A nanobody against a hemerythrin-like protein from Albimonas

The target is a hemerythrin-like domain-containing protein from Albimonas, or possibly one domain of it: MTDEPVDTPDPGADPGPETGPGGDTGLATRPGLPEDLRYLLGAYPRRIWGDHPNFGPVTRFYLDRHAMFREAMSVMQRLTDEALDGARPPEAWSHDFGRIAGFFLNQLHEHHHIEDIHYFPALVRMEPGLKRGFDILDRDHHTIHDALDRFQDGATAALRALQAAPADPKRPMADIGAELTRMDRLLVRHLFDEEELVIPTMLHRGEV

The starting nanobody is: EVQLVESGGGLVQAGGSLRLSCVASGIISSLDWMAWYRQPPGNERDWVATILDDVTLYADSVKGRFTVSRDNAKNTLYLQMNSLEPEDTATYYCWDGDLDIWGQGTLVTVSS

Predicted complex (target, then binder):
Amino acid sequence: MTDEPVDTPDPGADPGPETGPGGDTGLATRPGLPEDLRYLLGAYPRRIWGDHPNFGPVTRFYLDRHAMFREAMSVMQRLTDEALDGARPPEAWSHDFGRIAGFFLNQLHEHHHIEDIHYFPALVRMEPGLKRGFDILDRDHHTIHDALDRFQDGATAALRALQAAPADPKRPMADIGAELTRMDRLLVRHLFDEEELVIPTMLHRGEV
Amino acid sequence: EVQLVESGGGLVQAGGSLRLSCVASGIISSLDWMAWYRQPPGNERDWVATILDDVTLYADSVKGRFTVSRDNAKNTLYLQMNSLEPEDTATYYCWDGDLDIWGQGTLVTVSS
């Protein structure tokens, strides 16, 4: 029995915290989307997505955008780990981390905004049986935006602390490194589940 | 004023290669944070590749086929595109992340 977070992909059962009626759909704790919302994935498993005739510019854009967010998170974590290990000077960390963090925050907010006003409503119209799934993803966006606000505050604080040339430059970087790890877990769960609703729907019904 | 001018686009057959250039003119910081995006006909502008100091990042759709690089002496960003597919057909834009400015774009058409 384990209460560890669900990493993507992790199809195994997660016997984590107790769930009420209807299962646990909370972003921080769910092991995945409810099985009844994954019915298209049987016909449209990830391994066939790129070769499917309905895979086109919109589905490619969607996956490339998600790849951009994953890569940005990975770079921020790598820069921070290198700085904590002494392989990257704190000044060099501050310079590159600030650039990629600002870019990441702006792009993720914009992506979620477009999904909320355009993509999710269109996908629900195309596949009404998945409305509850898209409602869960929309709720995820609120949780993520709260986490992004905390990350932005923490990143700003860390960058300011390093400008003061502190005696212990590793402490501010370690603090934001912990925030990165927490946010990465939320994003990994969300992006994985989102892809498994969005892409199969567009392959099944056609691109939006 | 600072301008980014892309060039090197054109018509190429599937499996072929092209090298795009983006020349920065005017006062620029260093080409330390640059990216390539592409806009397929009738679609949104899609991220392709980023260079940030000593780090490069690529969209999954181009990984292993495209390489971003720069030549600071020439104020030029490059995108080497190999094993081109018809799905790579798009107008390609360069972006300067420090200045938040875009080039005019260069059209790449990949025929089957």

The site is mostly helical. At one end, the binder's framework lies against target Pro57, Arg60, Phe61, Asp64 and Met68. CDR2 covers target Glu71, Val75 and Asp96, and all three CDRs meet around target Arg99, with Phe103 alongside. Numbering is sequential along each chain and follows no antibody scheme.

All structures and binding outcomes here are computed predictions, not measured results. Each variant is made from, and compared with, the best design so far, called the reference.

We begin with Leu57→Phe in CDR2, where the leucine rests against target Glu71 and Val75. The mutation is strongly disfavored by the calculation, and the starting design remains the reference. No reliable binding mode emerges, so the contacts offer no explanation, though the ring may be hard to accommodate in this version of the interface.

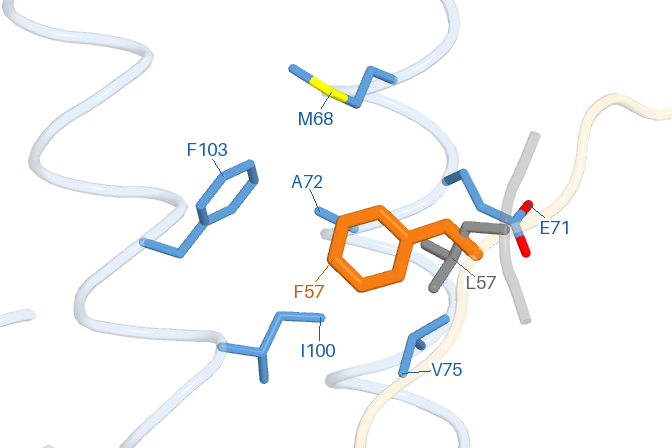
Leu57→Phe near target Glu71, Val75 and Ile100, with the old side chain in gray, the new one in orange and target residues in blue. In every panel, a dashed line is a polar contact in that particular model; the text counts only contacts that most of the models share.

Asp32→Asn neutralizes a CDR1 residue that only grazes target Arg99. This variant underperforms badly in silico and is dropped. The nanobody can no longer be placed with confidence. The aspartate may matter through longer-range attraction to the arginine, or by shaping its own loop.

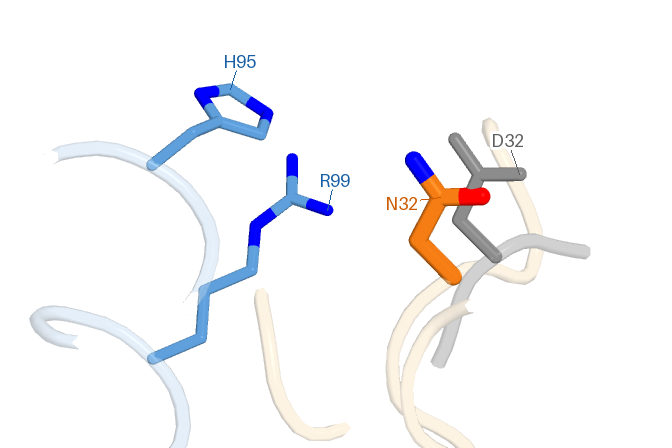
Asp32→Asn with target His95 and Arg99.

Next door, Trp33→Phe shrinks an aromatic side chain that lies against target Arg99 and Phe103. The change is computed to be favorable, and this variant becomes the reference. Phenylalanine keeps both partners, so the gain plausibly comes from a smaller ring fitting the same spot more comfortably.

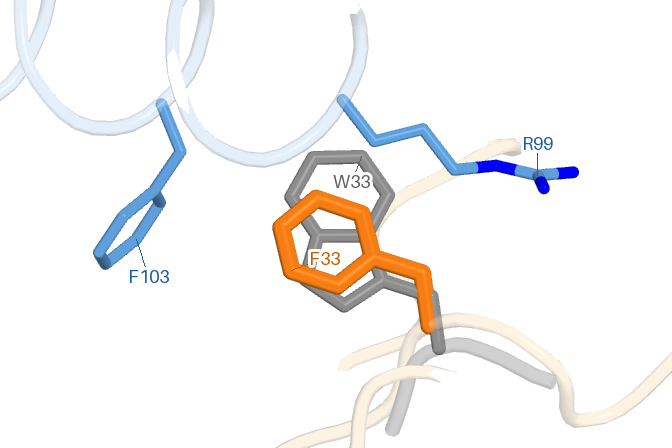
Trp33→Phe beside target Arg99 and Phe103.

Val55→Ile adds a carbon to a CDR2 residue that now touches target Val75 and Arg78. It is predicted to be harmless but no real help, so valine stays. Isoleucine meets the same residues, and the extra bulk apparently finds nothing useful to do.

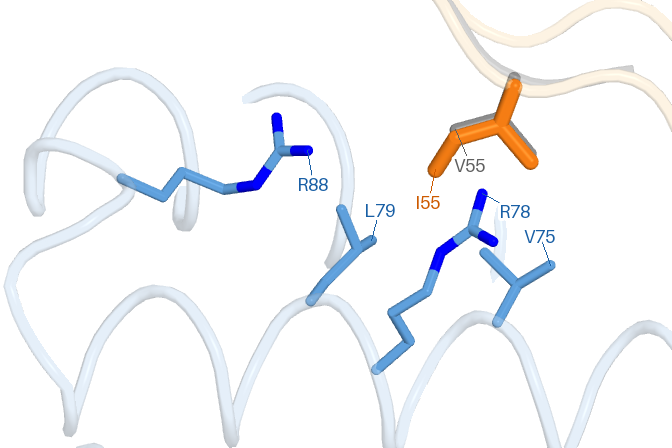
Val55→Ile with target Val75, Arg78, Leu79 and Arg88.

Leu57→Phe now comes up on the Phe33 background, with the leucine still against target Glu71 and Val75. Here it outperforms the reference in silico and is carried forward with Phe33. The ring keeps both contacts and reaches target Ile100, while binder Val55 lets go of target Arg78. The added hydrophobic packing probably supplies the gain. Since the same mutation was strongly disfavored alongside Trp33, its value depends on position 33, perhaps because the smaller ring there lets the interface settle around Phe57.

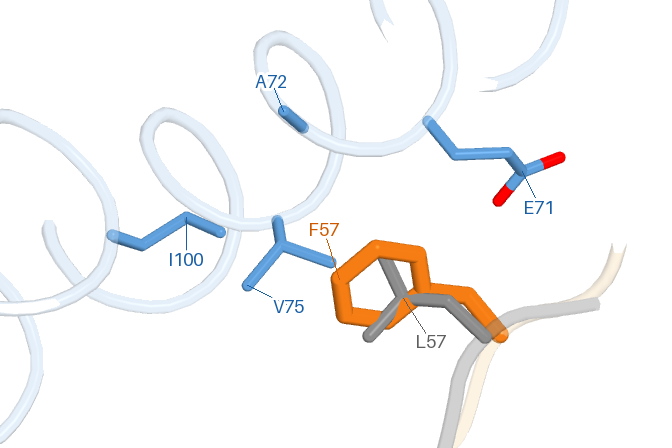
Leu57→Phe with target Glu71, Ala72, Val75 and Ile100.

In CDR3, Asp98→Leu replaces a residue that forms a salt bridge with target Arg99. The mutation is predicted to be very harmful and is not kept. The complex has no dependable arrangement, likely because leucine, though similar in size, offers the arginine neither charge nor hydrogen bonds.

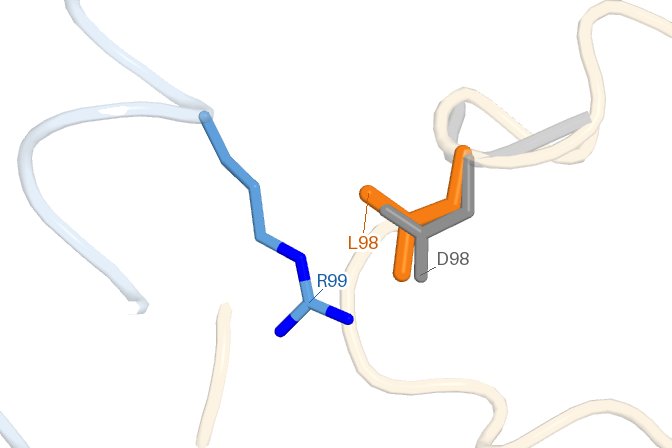
Asp98→Leu near target Arg99, with the variant superimposed on the earlier design's pose.

Asp53→Glu lengthens a CDR2 side chain that sits against the similarly charged target Asp96. The calculation disfavors it, and aspartate stays. Glutamate gains a salt bridge to target Arg99 but remains against Asp96. Elsewhere, binder Pro40 loses target Pro57, binder Trp47 loses target Glu71, and binder Asp54 loses its salt bridge to target Arg88. The new ion pair seems to cost more across the interface than it returns.

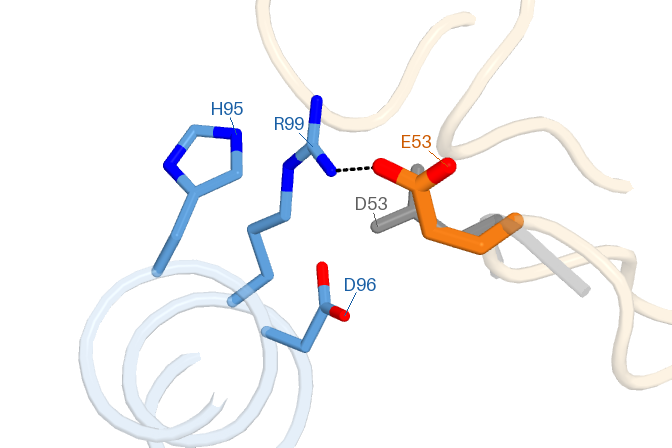
Asp53→Glu with target His95, Asp96 and Arg99.

Tyr58→Val removes a CDR2 ring that just brushes target Glu71. The computed effect is neutral, leaving the reference unchanged. Valine makes the same marginal contact, and although binder Pro40 slips off target Pro57, the ring appears to contribute little.

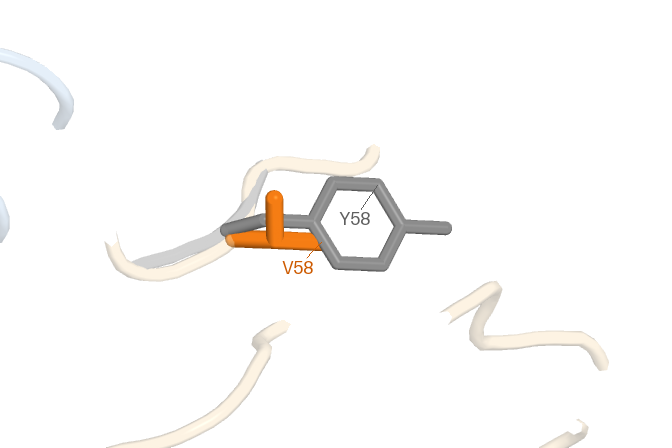
Tyr58→Val, with no target residue close enough to be drawn.

Ala59→Glu puts a longer, acidic side chain in CDR2 where alanine sits against target Asp64. It is computed to be highly unfavorable and is discarded. The carboxylates end up close together. Binder Ser61 loses its backbone hydrogen bond to Asp64 and its contact with target Arg60, and binder Pro40 leaves target Pro57. Repulsion, added bulk or both probably lift this end of the interface.

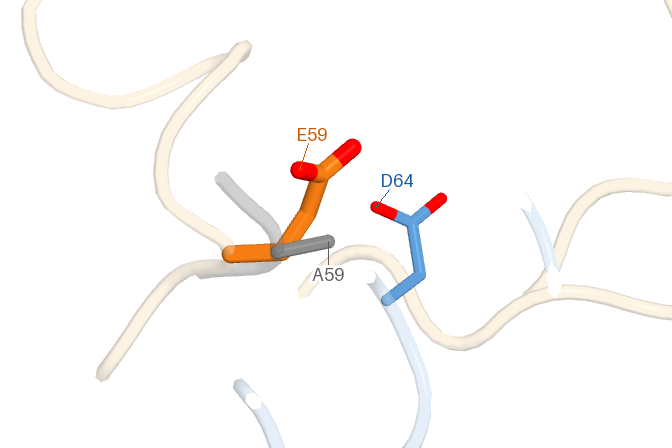
Ala59→Glu beside target Asp64.

Leu52→Gln makes a polar residue of the CDR2 leucine nestled among target Asp96, Arg99 and Ile100. The variant underperforms by a wide margin in silico, so leucine is retained. No convincing complex forms, which suggests that an amide is a poor substitute for nonpolar packing here.

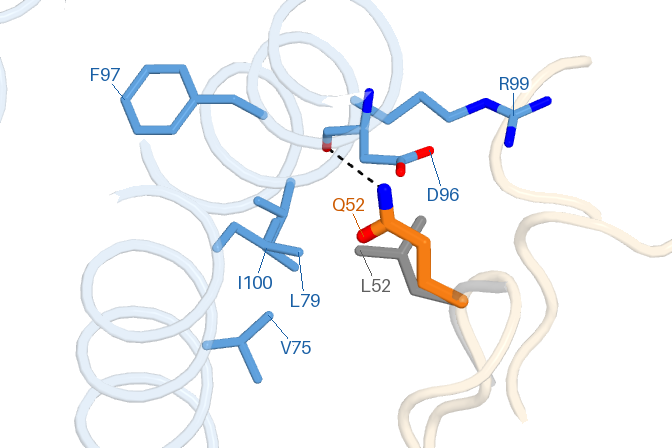
Leu52→Gln among target residues including Asp96, Arg99 and Ile100.

Phe33→Asn exchanges the ring lying on target Arg99 and Phe103 for a short amide. The calculation strongly disfavors this, and the reference stands. The binding mode becomes uncertain, presumably because asparagine cannot supply the broad face that an aromatic ring presents to those residues.

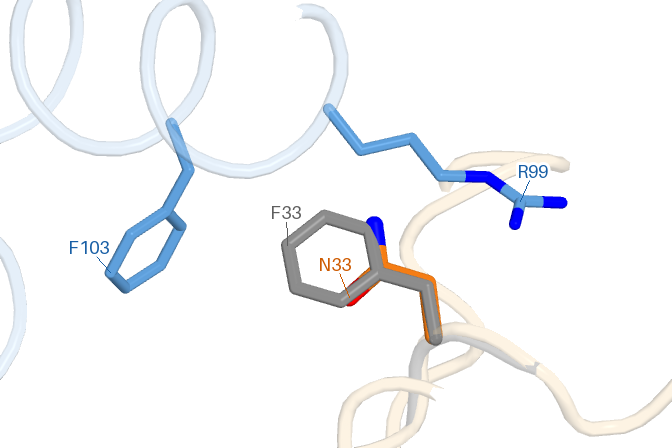
Phe33→Asn with target Arg99 and Phe103, overlaid on the earlier design's pose.

Ser30→Trp places a large ring at a CDR1 position in only glancing contact with target Arg99. The predicted result is essentially no change, and serine stays. Tryptophan finds no consistent partner on the target, so this position probably lies outside the working interface.

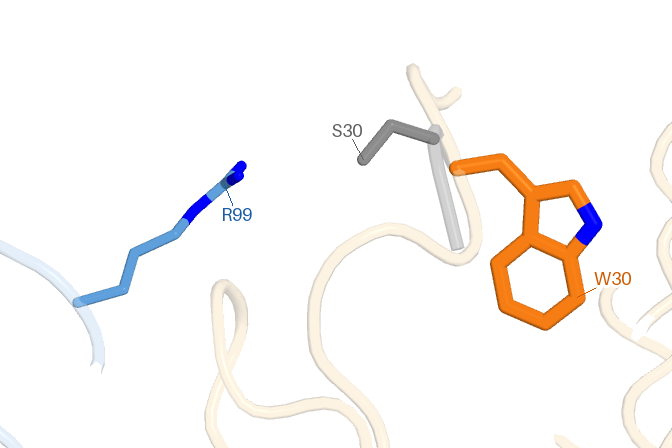
Ser30→Trp with target Arg99.

Phe33→Gln substitutes a longer amide for the ring that contacts target Arg99 and Phe103. It is predicted to be severely harmful and is set aside. As with asparagine, the nanobody has no well-defined placement. Taken together, the variants at this position suggest that it needs an aromatic ring, with the compact one fitting better.

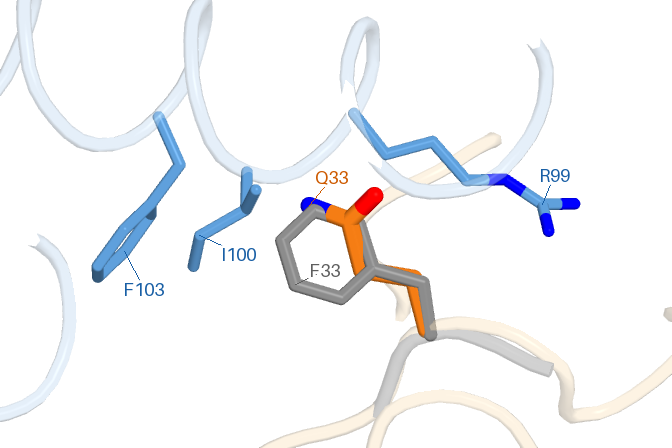
Phe33→Gln with target Arg99, Ile100 and Phe103, superimposed on the earlier design's pose.

Leu52→Tyr brings an aromatic side chain to the leucine's place against target Asp96, Arg99 and Ile100. This is computed to be very unfavorable, and the reference is unchanged. There is no trustworthy complex to inspect, but tyrosine may be too large and rigid for the space, or its hydroxyl too polar.

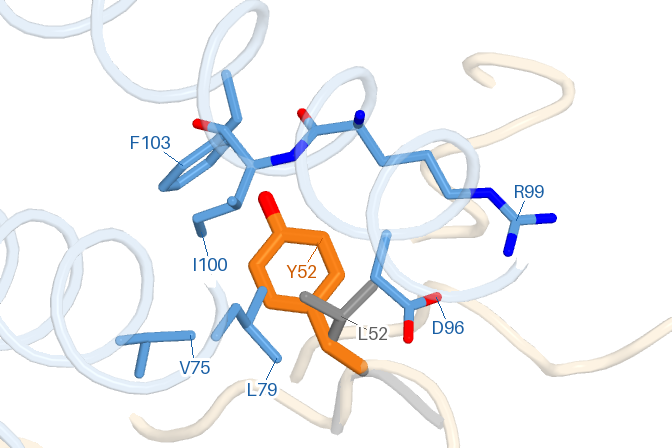
Leu52→Tyr near target Asp96, Arg99 and Ile100, overlaid on the earlier design's pose.

Asp54→His alters a CDR2 residue that pairs with target Arg88, in a loop, while also lying near the negative charge of target Asp96. The variant performs about like the reference in silico and is not adopted. Histidine makes no lasting target contact, and binder Asp53 no longer rests on Asp96. Losing an attraction and a repulsion together may roughly cancel out.

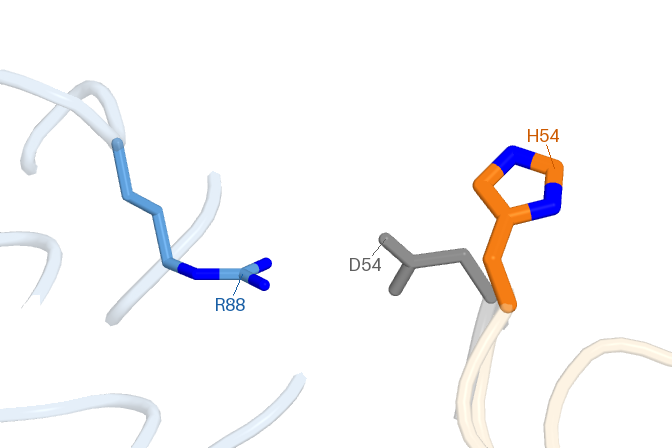
Asp54→His with target Arg88.

Leu52→Pro puts a short, cyclic residue in place of the leucine touching target Asp96, Arg99 and Ile100. It is heavily disfavored by the calculation and goes no further. Of those partners, proline keeps only Ile100. New contacts appear elsewhere, from binder Asp32, Phe57 and Asp60 to target His95, Ala72 and Ala67 respectively, but they do not compensate. Proline may also distort the loop. With glutamine and tyrosine disfavored too, the position seems to need both leucine's shape and its nonpolar character.

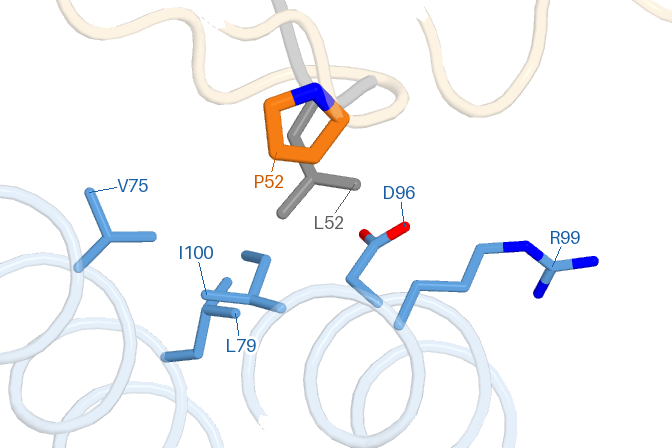
Leu52→Pro with target Val75, Leu79, Asp96, Arg99 and Ile100.

Asp98→Gln swaps the CDR3 salt-bridge partner of target Arg99 for a neutral, polar residue. The variant greatly underperforms in silico, and aspartate is kept. Glutamine hardly reaches the arginine, and binder Asp54 is no longer paired with target Arg88 or close to target Asp96. Read alongside the leucine variant at this position, this suggests that the negative charge matters and polarity alone is not enough.

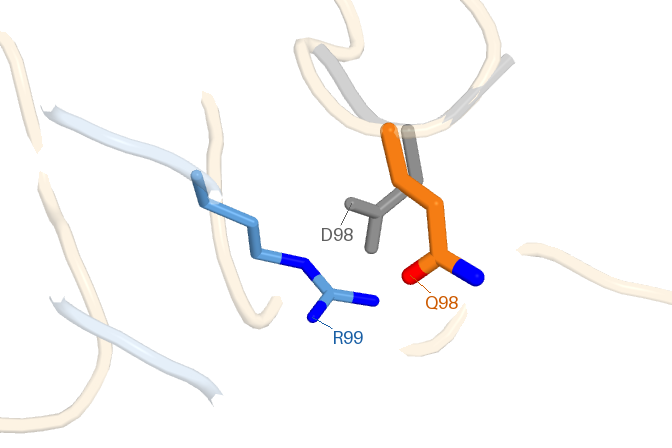
Asp98→Gln with target Arg99.

The best design overall is Trp33→Phe/Leu57→Phe, which far outperforms the starting nanobody in silico and has a confidently predicted interface: EVQLVESGGGLVQAGGSLRLSCVASGIISSLDFMAWYRQPPGNERDWVATILDDVTFYADSVKGRFTVSRDNAKNTLYLQMNSLEPEDTATYYCWDGDLDIWGQGTLVTVSS

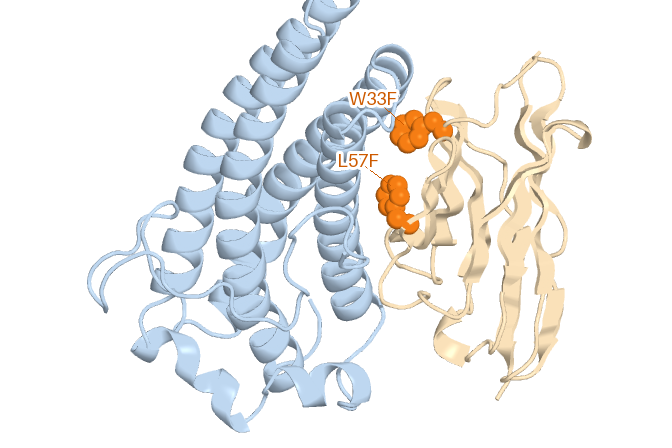
The final complex, with the target in pale blue, the binder in pale orange and the Trp33→Phe/Leu57→Phe side chains as orange spheres.

Against this target, the predictions favor closely fitted hydrophobic side chains over target Val75, Ile100 and Phe103 and alongside Arg99. On the binder, that means a compact aromatic ring at 33, leucine at 52 and phenylalanine at 57, the last favored with Phe33 but not with Trp33. They also favor aspartates at binder positions 98 and 32, the first paired with target Arg99 and the second merely near it. At the other end, a small, neutral residue at binder position 59 appears to let the nearby Ser61 hydrogen-bond to target Asp64. Binder Trp47, Lys63 and Trp95 also contact the target in the model, but their importance is untested.

Binder positions 30, 54, 55 and 58 tolerate the substitutions tried, with no predicted gain. The calculations argue against amides at 33, polar, bulky or backbone-constraining residues at 52, neutralizing 32 or 98, and an acid at 59 facing target Asp64. They also disfavor lengthening binder Asp53 to glutamate, where a new salt bridge comes with lost contacts elsewhere.